# Fitting an antibody to a phage tail assembly protein

How can an antibody grip a surface that mixes acidic side chains with greasy ones? Carboxylates give up water reluctantly unless offered a charge or a hydrogen bond, while nonpolar groups need close packing. This mostly helical site on a phage tail assembly protein presents both demands to an antibody Fv.

Target sequence: MSQTQSDTFKLSYPFTTAAGTRVEQVELKRLTVKDLKQVRKISKDPADWDEPLIARSTGILPEDLDNMDLTDYMELQKRFQQVTGLGKSDENADAGAGAAGEVV

Starting Fv: VH: EVKLVESGGDLVKPGGSLKLSCAASGFAFSSFSMSWVRQTPDKRLEWVATISRSGSKKYYPDSVKGRFTISRDNAKNTLYLQIDSLKSEDTAIYFCARGGSFPYFRYWGQGTSVTVSS VL: DIVMTQSPATLSVTPGDRVSLSCRASQTIGPGLHWYQQKSHESPRLLIKFANQLLSGIPSRFSGSGSGSDFTLSINSVEPEDVGVYYCQNPRGNSITFGGGTKLEIK

Modelled complex:
């Protein structure tokens, strides 16, 4: 279905979703501009965008991300930026001469 | 602009009840978990309730469990806190706060004051 | 419950001083916690999430560090507008607790 490039991240601390699914690894898929537009409808504050974008990239519901170990989540954030190049708003992109990943 | 406005704080006697409300605007209310945090007269902050995005999960500390009930109406963008069997130690300013996973409270209302006094 | 202990209770400084505020958890709470500032007659304001991620719009003189059970909020050159009370918060969503606060004031 999707042709986007992906990355797979094995969790150090596997967990179980509310639906009873065991999560032992996470696949991150690249997002499109449409994904960012949808996240902006949830909140105009760029500080709020990480979790919804990660949820869209991984297919893990935001409420199920609550069950993830914080160490795994912070590693997932890092990998999300490497795989997608997204995770920062246009406002954050203004901080560096157009370089993706400046502050973002 | 994100806005959280609490109401319903009052002076009540021990054993009494109150229902607090928080009107939310400026964001997709149903996309965020919501919490109540109170500040007691000695300036300490105490978390008292959290409700999931859908309202299906509710969390409380032992100090208020059984007496406090958090609820939300996503169609009205409103968060509620029912406070029963009030005790003098429930005297505080009650803040509505917005959270998510690993809750950090990005936005806070101005608070509504509850005083429990005989 | 996880007890969050902040020290000192009050810190009196001169503008320009470098200061550090300590937060210690009674148990290991993982790699991050949150820091808030509350100015007189205001609601708390989130400064730092996950120990060291500074919020947009917060001055760069603020920084955070630490992991496990010992965390520090640093201000590398205190400004008069930094007067207020600073609170730490443990990141556990079903067991949220706050430290008792550190009051920062100008001599």
């Amino acid at each position: 279905m999707s042709q986007t490039q992906s990355d797979t991240f094995k969790l150090s601390y596997p967990f179980t979703t509310a639906a009873g699914t065991r999560v032992e690894q996470v696949e991150l898929k690249r997002l499109t501009v449409k994904d960012l537009k949808q996240v902006r409808k949830i909140s105009k504050d760029p500080a709020d965008w990480d979790e919804p974008l990660i949820a869209r990239s991984t297919g893990i519901l935001p409420e199920d991300l609550d069950n993830m170990d914080l160490t795994d989540y912070m590693e997932l954030q890092k990998r999300f930026q490497q795989v997608t190049g997204l995770g920062k708003s246009d406002e954050n992109a203004d901080a560096g001469a157009g370089a993706a990943g400046e502050v973002v | 602009e994100v806005k959280l406005v609490e109401s319903g704080g009052d002076l009540v006697k021990p054993g009494g009840s109150l229902k607090l409300s928080c009107a939310a605007s400026g964001f997709a209310f149903s996309s965020f978990s919501m919490s109540w945090v109170r500040q007691t007269p000695d300036k300490r902050l105490e978390w008292v309730a959290t409700i999931s995005r859908s309202g299906s999960k509710k969390y409380y500390p032992d100090s208020v469990k059984g007496r406090f009930t958090i609820s939300r109406d996503n169609a009205k963008n409103t968060l509620y806190l029912q406070i029963d069997s009030l005790k003098s130690e429930d005297t505080a300013i009650y803040f509505c706060a917005r959270g998510g996973s690993f809750p950090y409270f990005r936005y806070w209302g101005q608070g509504t004051s509850v005083t429990v006094s005989s | 419950d996880i007890v969050m202990t902040q020290s000192p209770a009050t810190l009196s400084v001169t503008p320009g001083d470098r200061v550090s505020l300590s937060c210690r958890a009674s148990q290991t709470i993982g790699p991050g916690l949150h820091w808030y500032q509350q100015k007189s007659h205001e609601s708390p304001r989130l400064l730092i999430k996950f120990a060291n991620q500074l919020l947009s719009g917060i001055p760069s003189r603020f920084s955070g560090s630490g992991s496990g059970s010992d965390f520090t909020l640093s201000i590398n050159s205190v400004e008069p507008e930094d007067v207020g009370v600073y609170y730490c918060q443990n990141p556990r969503g079903n067991s949220i607790t706050f430290g008792g606060g550190t009051k920062l004031e100008i001599k």

All structures and binding changes here come from computation, not measurement. Antibody residues are marked HC (heavy chain) or LC (light chain), and unmarked residues belong to the target. Numbering runs sequentially along each chain. Each mutant is made from and compared with the parent, the best design so far.

## Mutant 1

Problem: Is combining HC F27P, F32Y and R53L a gain or a loss for binding, in your view?

Solution: Seemingly a large loss, by prediction. In the parent's CDR-H1, HC Phe27 grazes Ile42, and HC Phe32 packs against Ile42 and Asp48. In CDR-H2, HC Arg53 forms a salt bridge with Glu51 and contacts Pro62 and Glu63. Leucine cannot replace that charge, but the mutant has no reliable placement and no edit can be singled out.

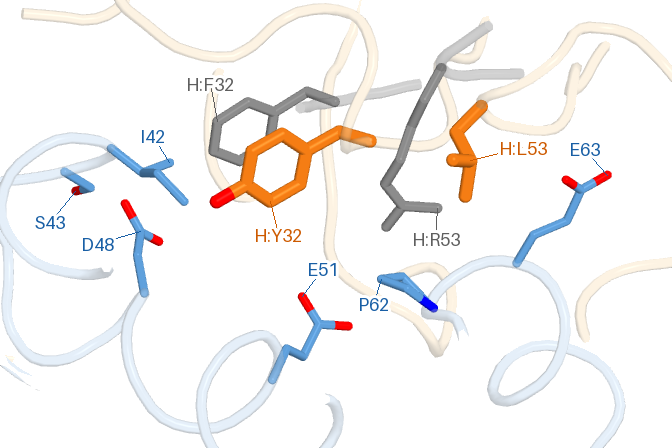
HC R53L and F32Y near Ile42, Asp48, Glu51 and Glu63, with old side chains gray, new ones orange and target residues blue. In every panel, a dashed line is a polar contact in that particular model; the text goes by what most predictions agree on, which may be fewer bonds.

## Mutant 2

Problem: Predict the consequence of HC R98E for target engagement.

Solution: Probably far weaker engagement, as modelled. HC Arg98 in CDR-H3 pairs with Asp48, and the mutant yields no trustworthy binding geometry. Reversing the charge presumably turns attraction into repulsion.

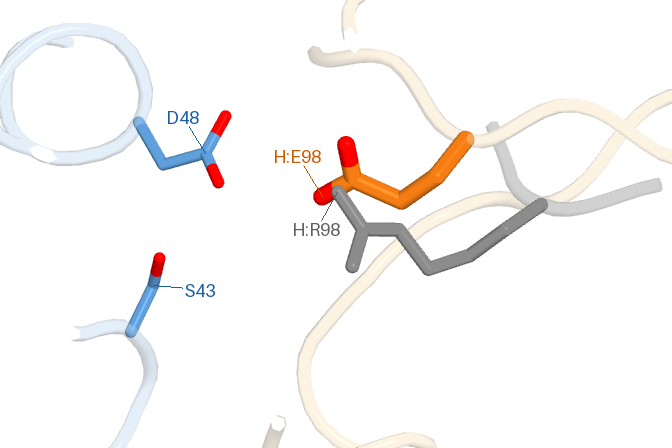
HC R98E beside Ser43 and Asp48.

## Mutant 3

Problem: Does HC G100K improve binding?

Solution: No, it is predicted to be roughly neutral. HC Gly100 in CDR-H3 only brushes Glu51 and Asp66. Lysine adds a salt bridge to Asp50 and a hydrogen bond to the Asp48 backbone, while HC Arg53 loses its backbone hydrogen bond to Glu63. These changes may cancel, so the parent stays.

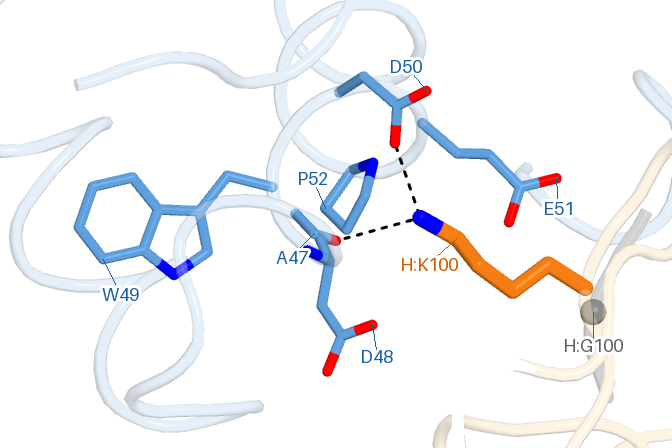
HC G100K near Asp48, Asp50 and Glu51.

## Mutant 4

Problem: Would you call HC S31A, HC S33R and LC L55M together a gain or a loss?

Solution: Seemingly a gain, by prediction. In CDR-H1, HC Ser33 has no steady contact, whereas arginine reaches Asp66 to form a salt bridge. HC Ala31 packs on Ile42 as serine does, and LC Met55 in CDR-L2, like leucine, hardly meets Ala47. The antibody shifts, bringing LC Phe50 against Tyr73, and HC Arg53 now pairs with Asp66. The added charge is a plausible cause, though no mutant isolates it. All three edits carry forward.

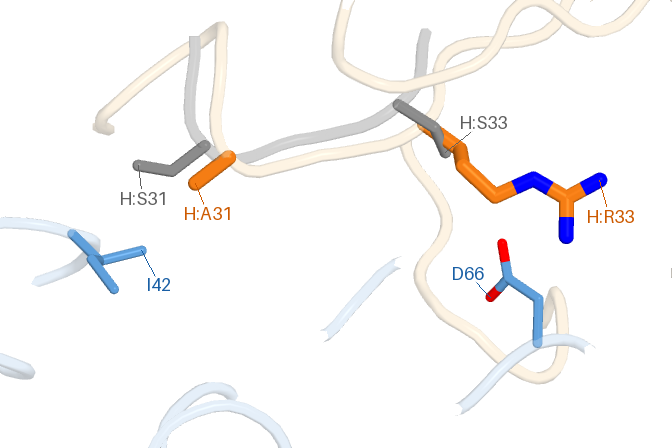
HC S31A and S33R with Ile42 and Asp66.

## Mutant 5

Problem: Predict how HC S101V affects engagement.

Solution: Probably no change, as computed. The hydroxyl of HC Ser101 in CDR-H3 suits its hydrogen bonds to Asp66 and the Pro62 backbone. Valine forfeits those, keeps the backbone bond to Glu51 and packs against Glu51, Pro62 and Leu65. As the antibody shifts, HC Tyr104 packs on Glu51 and LC Lys49 pairs with it, perhaps compensating. The parent is kept.

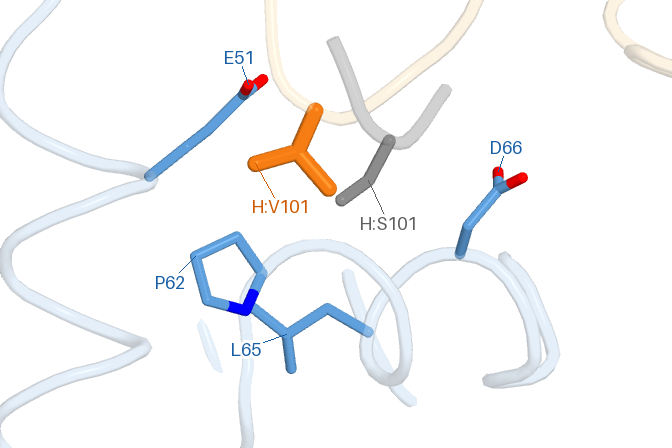
HC S101V among Glu51, Pro62, Leu65 and Asp66.

## Mutant 6

Problem: Does HC F32H improve binding?

Solution: No, predicted binding is worse. Histidine keeps HC Phe32's contact with Ile42 but not with Asp48, and LC Phe50 leaves Tyr73. The smaller, more polar ring likely fills this space less well.

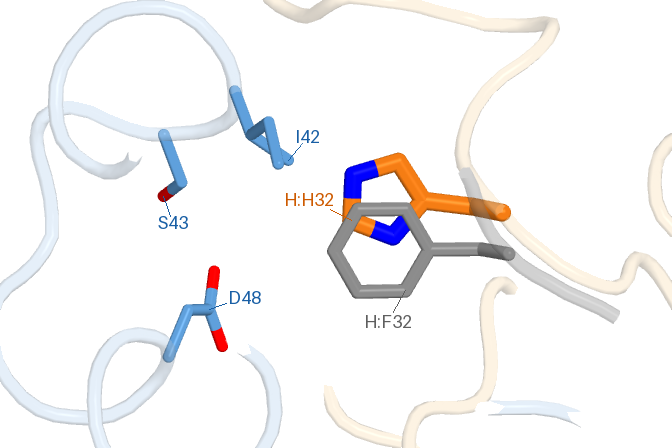
HC F32H near Ile42 and Asp48.

## Mutant 7

Problem: Is HC R53Y a gain or a loss, in your view?

Solution: Seemingly a loss, as modelled. HC Arg53 packs on Pro62 and pairs with Asp66. Tyrosine packs on Pro62 and Glu63 in a shifted complex but cannot form the salt bridge. New packing of HC Arg33 on Asp66 apparently does not make up for it.

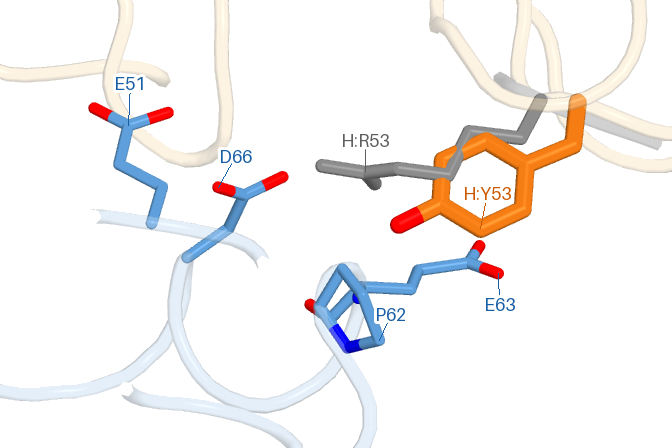
HC R53Y near Pro62, Glu63 and Asp66.

## Mutant 8

Problem: Predict the consequence of HC F102M for engagement.

Solution: Probably no change, by prediction. HC Phe102 in CDR-H3 lies against Met68, Asp69, Leu70 and Tyr73. Methionine retains only Tyr73, and HC Ala31 leaves Ile42. The contacts do not explain why this costs so little. The parent remains.

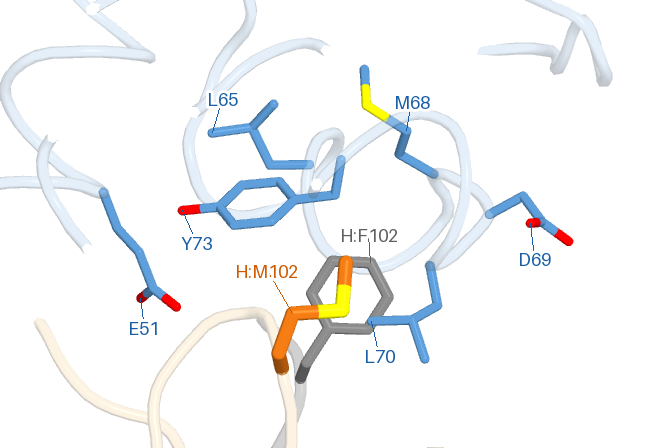
HC F102M near Met68, Asp69, Leu70 and Tyr73.

## Mutant 9

Problem: Does HC A28P improve binding?

Solution: No, it is expected to make binding worse. HC Ala28 in CDR-H1 packs on Ile42 and shares a backbone-to-backbone hydrogen bond with it. Proline keeps the packing but loses the bond, likely because it has no amide hydrogen. HC Ala31 also leaves Ile42, although LC Lys49 gains a hydrogen bond to the Ala47 backbone.

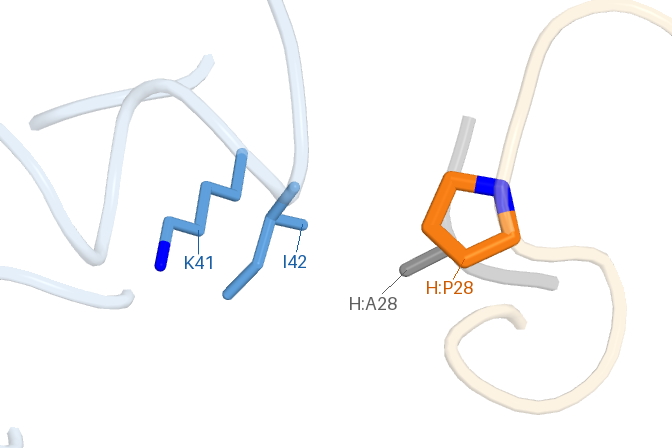
HC A28P beside Lys41 and Ile42.

## Mutant 10

Problem: Would you judge HC F27L, A28F and R53H together a gain or a loss?

Solution: Seemingly a large loss, as computed, with no dependable docking arrangement. Two edits alter the loop beside Ile42, where added bulk could disturb HC Ala28's backbone bond. The third replaces a partner of Asp66 with a shorter, mostly uncharged histidine. Their effects cannot be separated.

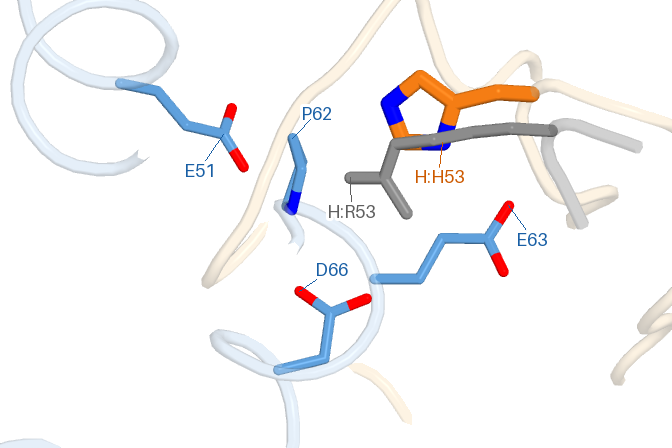
HC R53H near Glu51, Pro62, Glu63 and Asp66.

## Mutant 11

Problem: Predict what HC F102L does to engagement.

Solution: Probably no change, as modelled. Like methionine, leucine keeps only Tyr73 from the ring's contacts. The antibody shifts, separating HC Ala31 from Ile42, LC Pro31 from Thr71 and LC Phe50 from Tyr73. The contacts leave this tolerance unexplained, and phenylalanine stays.

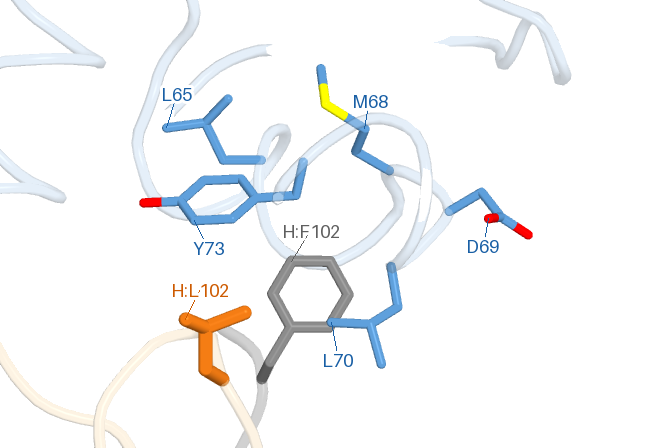
HC F102L near Met68, Leu70 and Tyr73.

## Mutant 12

Problem: Does HC R53K improve binding?

Solution: No, predicted binding is worse. Lysine keeps the charge but trades Pro62 packing and the Asp66 salt bridge for packing and pairing with Glu63. The complex shifts and HC Ala31 leaves Ile42. Since tyrosine also loses ground, this position seems to need both arginine's charge and its long, flat-tipped shape.

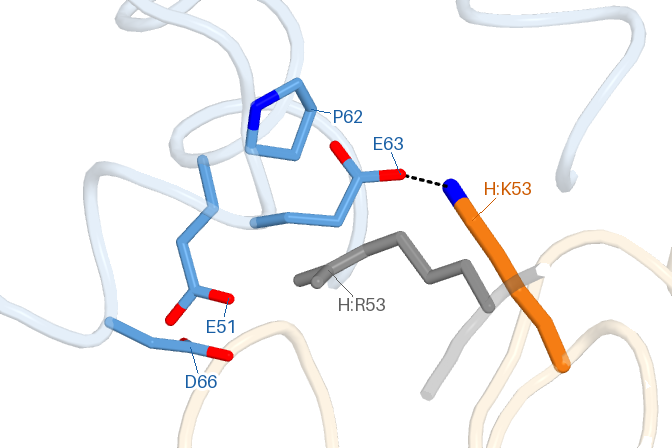
HC R53K near Pro62, Glu63 and Asp66.

## Mutant 13

Problem: Is LC F50L a gain or a loss, in your view?

Solution: Seemingly neither; the prediction is a wash. LC Phe50 in CDR-L2 covers Leu70, Tyr73 and Met74, and leucine keeps all but Tyr73. After a shift, HC Arg33 packs on Asp66 and HC Ser101 on Glu51, while HC Ala31 leaves Ile42. A smaller nonpolar group appears adequate, but the parent is retained.

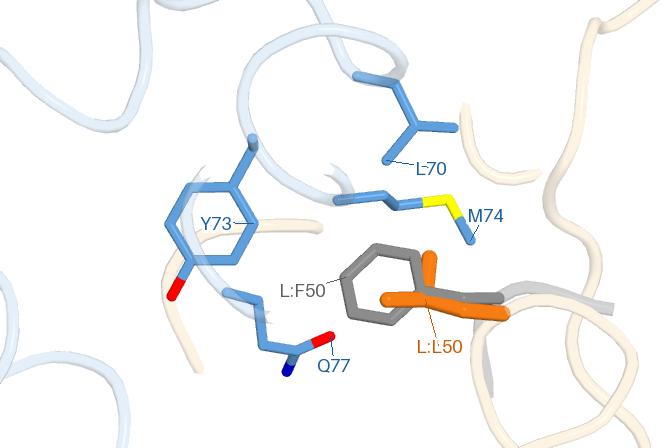
LC F50L against Leu70, Tyr73 and Met74.

## Mutant 14

Problem: Predict the consequence of HC G100S for engagement.

Solution: Probably stronger engagement, as computed. HC Gly100 scarcely reaches Glu51, whereas serine hydrogen-bonds to it. A short hydroxyl may suit this nearby carboxylate better than the long lysine tried in the starting design, which reaches other residues. This mutant becomes the parent.

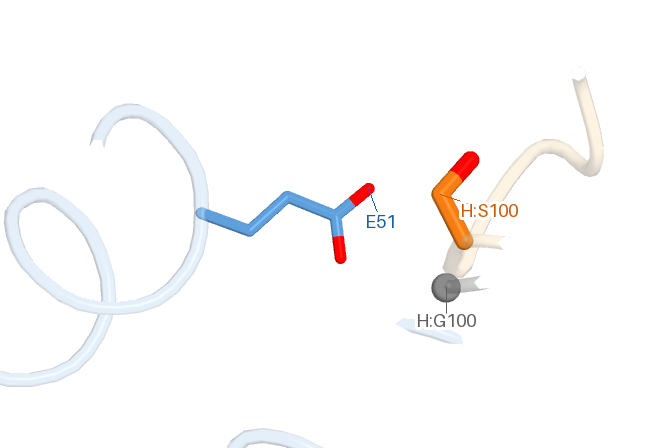
HC G100S beside Glu51.

## Mutant 15

Problem: Does HC Y107K improve binding?

Solution: Yes, it is predicted to. HC Tyr107 in CDR-H3 hydrogen-bonds to Asp45, which lysine only grazes. However, HC Arg106 gains a salt bridge to Asp48, and HC Ser101 gains packing on Leu65. The benefit may be indirect, through loop adjustment or extra positive charge near the acids. The edit carries forward.

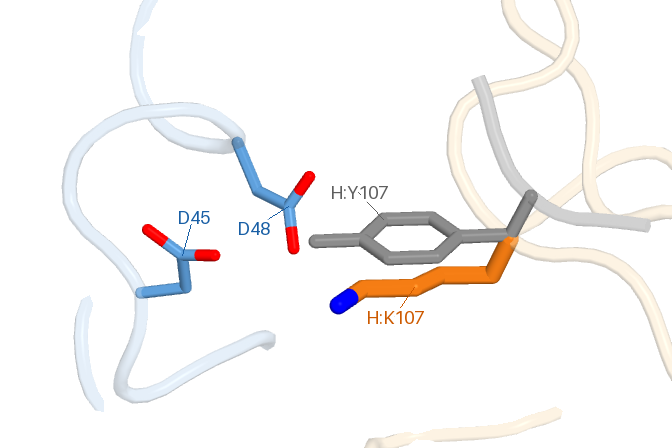
HC Y107K near Asp45 and Asp48.

## Mutant 16

Problem: With HC Ser100 and Lys107 in the parent, is HC F102L a gain or a loss?

Solution: Seemingly a loss, by prediction. Leucine keeps Tyr73 but gives up Met68 and Leu70. The antibody shifts, LC Pro31 leaves Thr71, LC Phe50 leaves Tyr73, and LC Gln53 loses its hydrogen bond to Gln77, although LC Lys49 pairs with Asp90. The same edit is neutral in mutant 11, so its cost apparently depends on the surrounding loop.

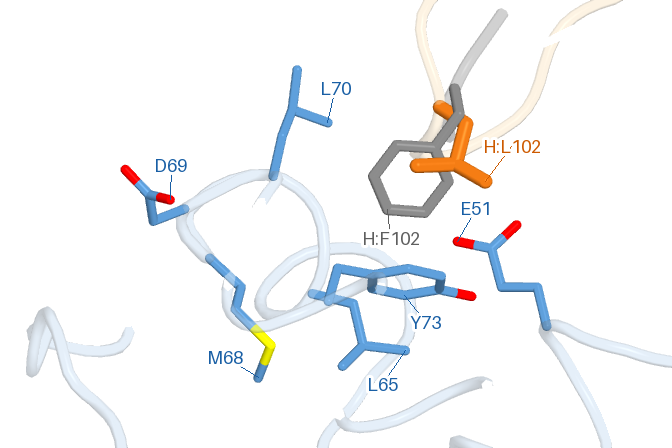
HC F102L near Leu65, Met68, Leu70 and Tyr73.

## What this target wants

The best design is mutant 15, carrying HC S31A, S33R, G100S and Y107K with LC L55M. Its interface is confidently modelled, and its predicted binding is far better than the starting design's.

Final Fv: VH: EVKLVESGGDLVKPGGSLKLSCAASGFAFSAFRMSWVRQTPDKRLEWVATISRSGSKKYYPDSVKGRFTISRDNAKNTLYLQIDSLKSEDTAIYFCARGSSFPYFRKWGQGTSVTVSS VL: DIVMTQSPATLSVTPGDRVSLSCRASQTIGPGLHWYQQKSHESPRLLIKFANQLMSGIPSRFSGSGSGSDFTLSINSVEPEDVGVYYCQNPRGNSITFGGGTKLEIK

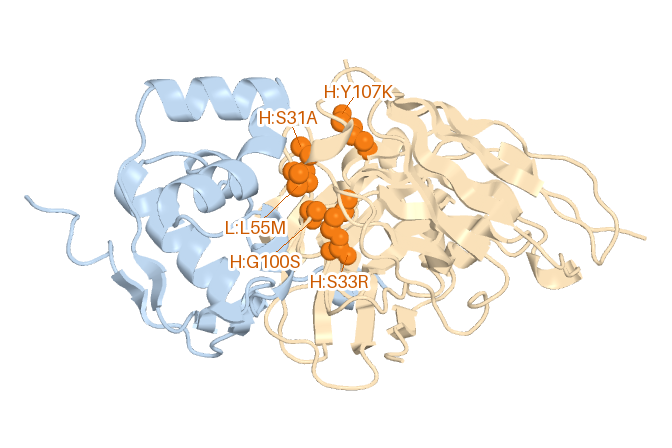
The final complex, with the target pale blue, the antibody pale orange and side chains that differ from the start as orange spheres.

The predictions favor arginines facing the acids: HC Arg33 at Asp66, HC Arg53 at Glu63 in the final model, HC Arg98 at Asp48, and HC Arg106 at Asp45 and Asp48. They also favor lysine at HC 107 and serine at HC 100, although that serine's bond to Glu51 is not evident in the final model. HC Ser101 bonds to Glu51 and Asp66, but valine is tolerated there.

At Ile42, the favored arrangement is HC Ala28's backbone hydrogen bond, with packing from HC Ala31 and Phe32. The patch around Leu70, Tyr73 and Met74 takes nonpolar cover from HC Phe102 and LC Pro31, Phe50 and Pro91, with LC Gln53 bonding to Gln77 alongside.

The predictions argue against a negative charge at HC 98, proline at HC 28, histidine at HC 32, and tyrosine or even lysine at HC 53. Smaller nonpolar side chains pass at LC 50 and HC 102 in an earlier parent, but the final design prefers phenylalanine to leucine at HC 102.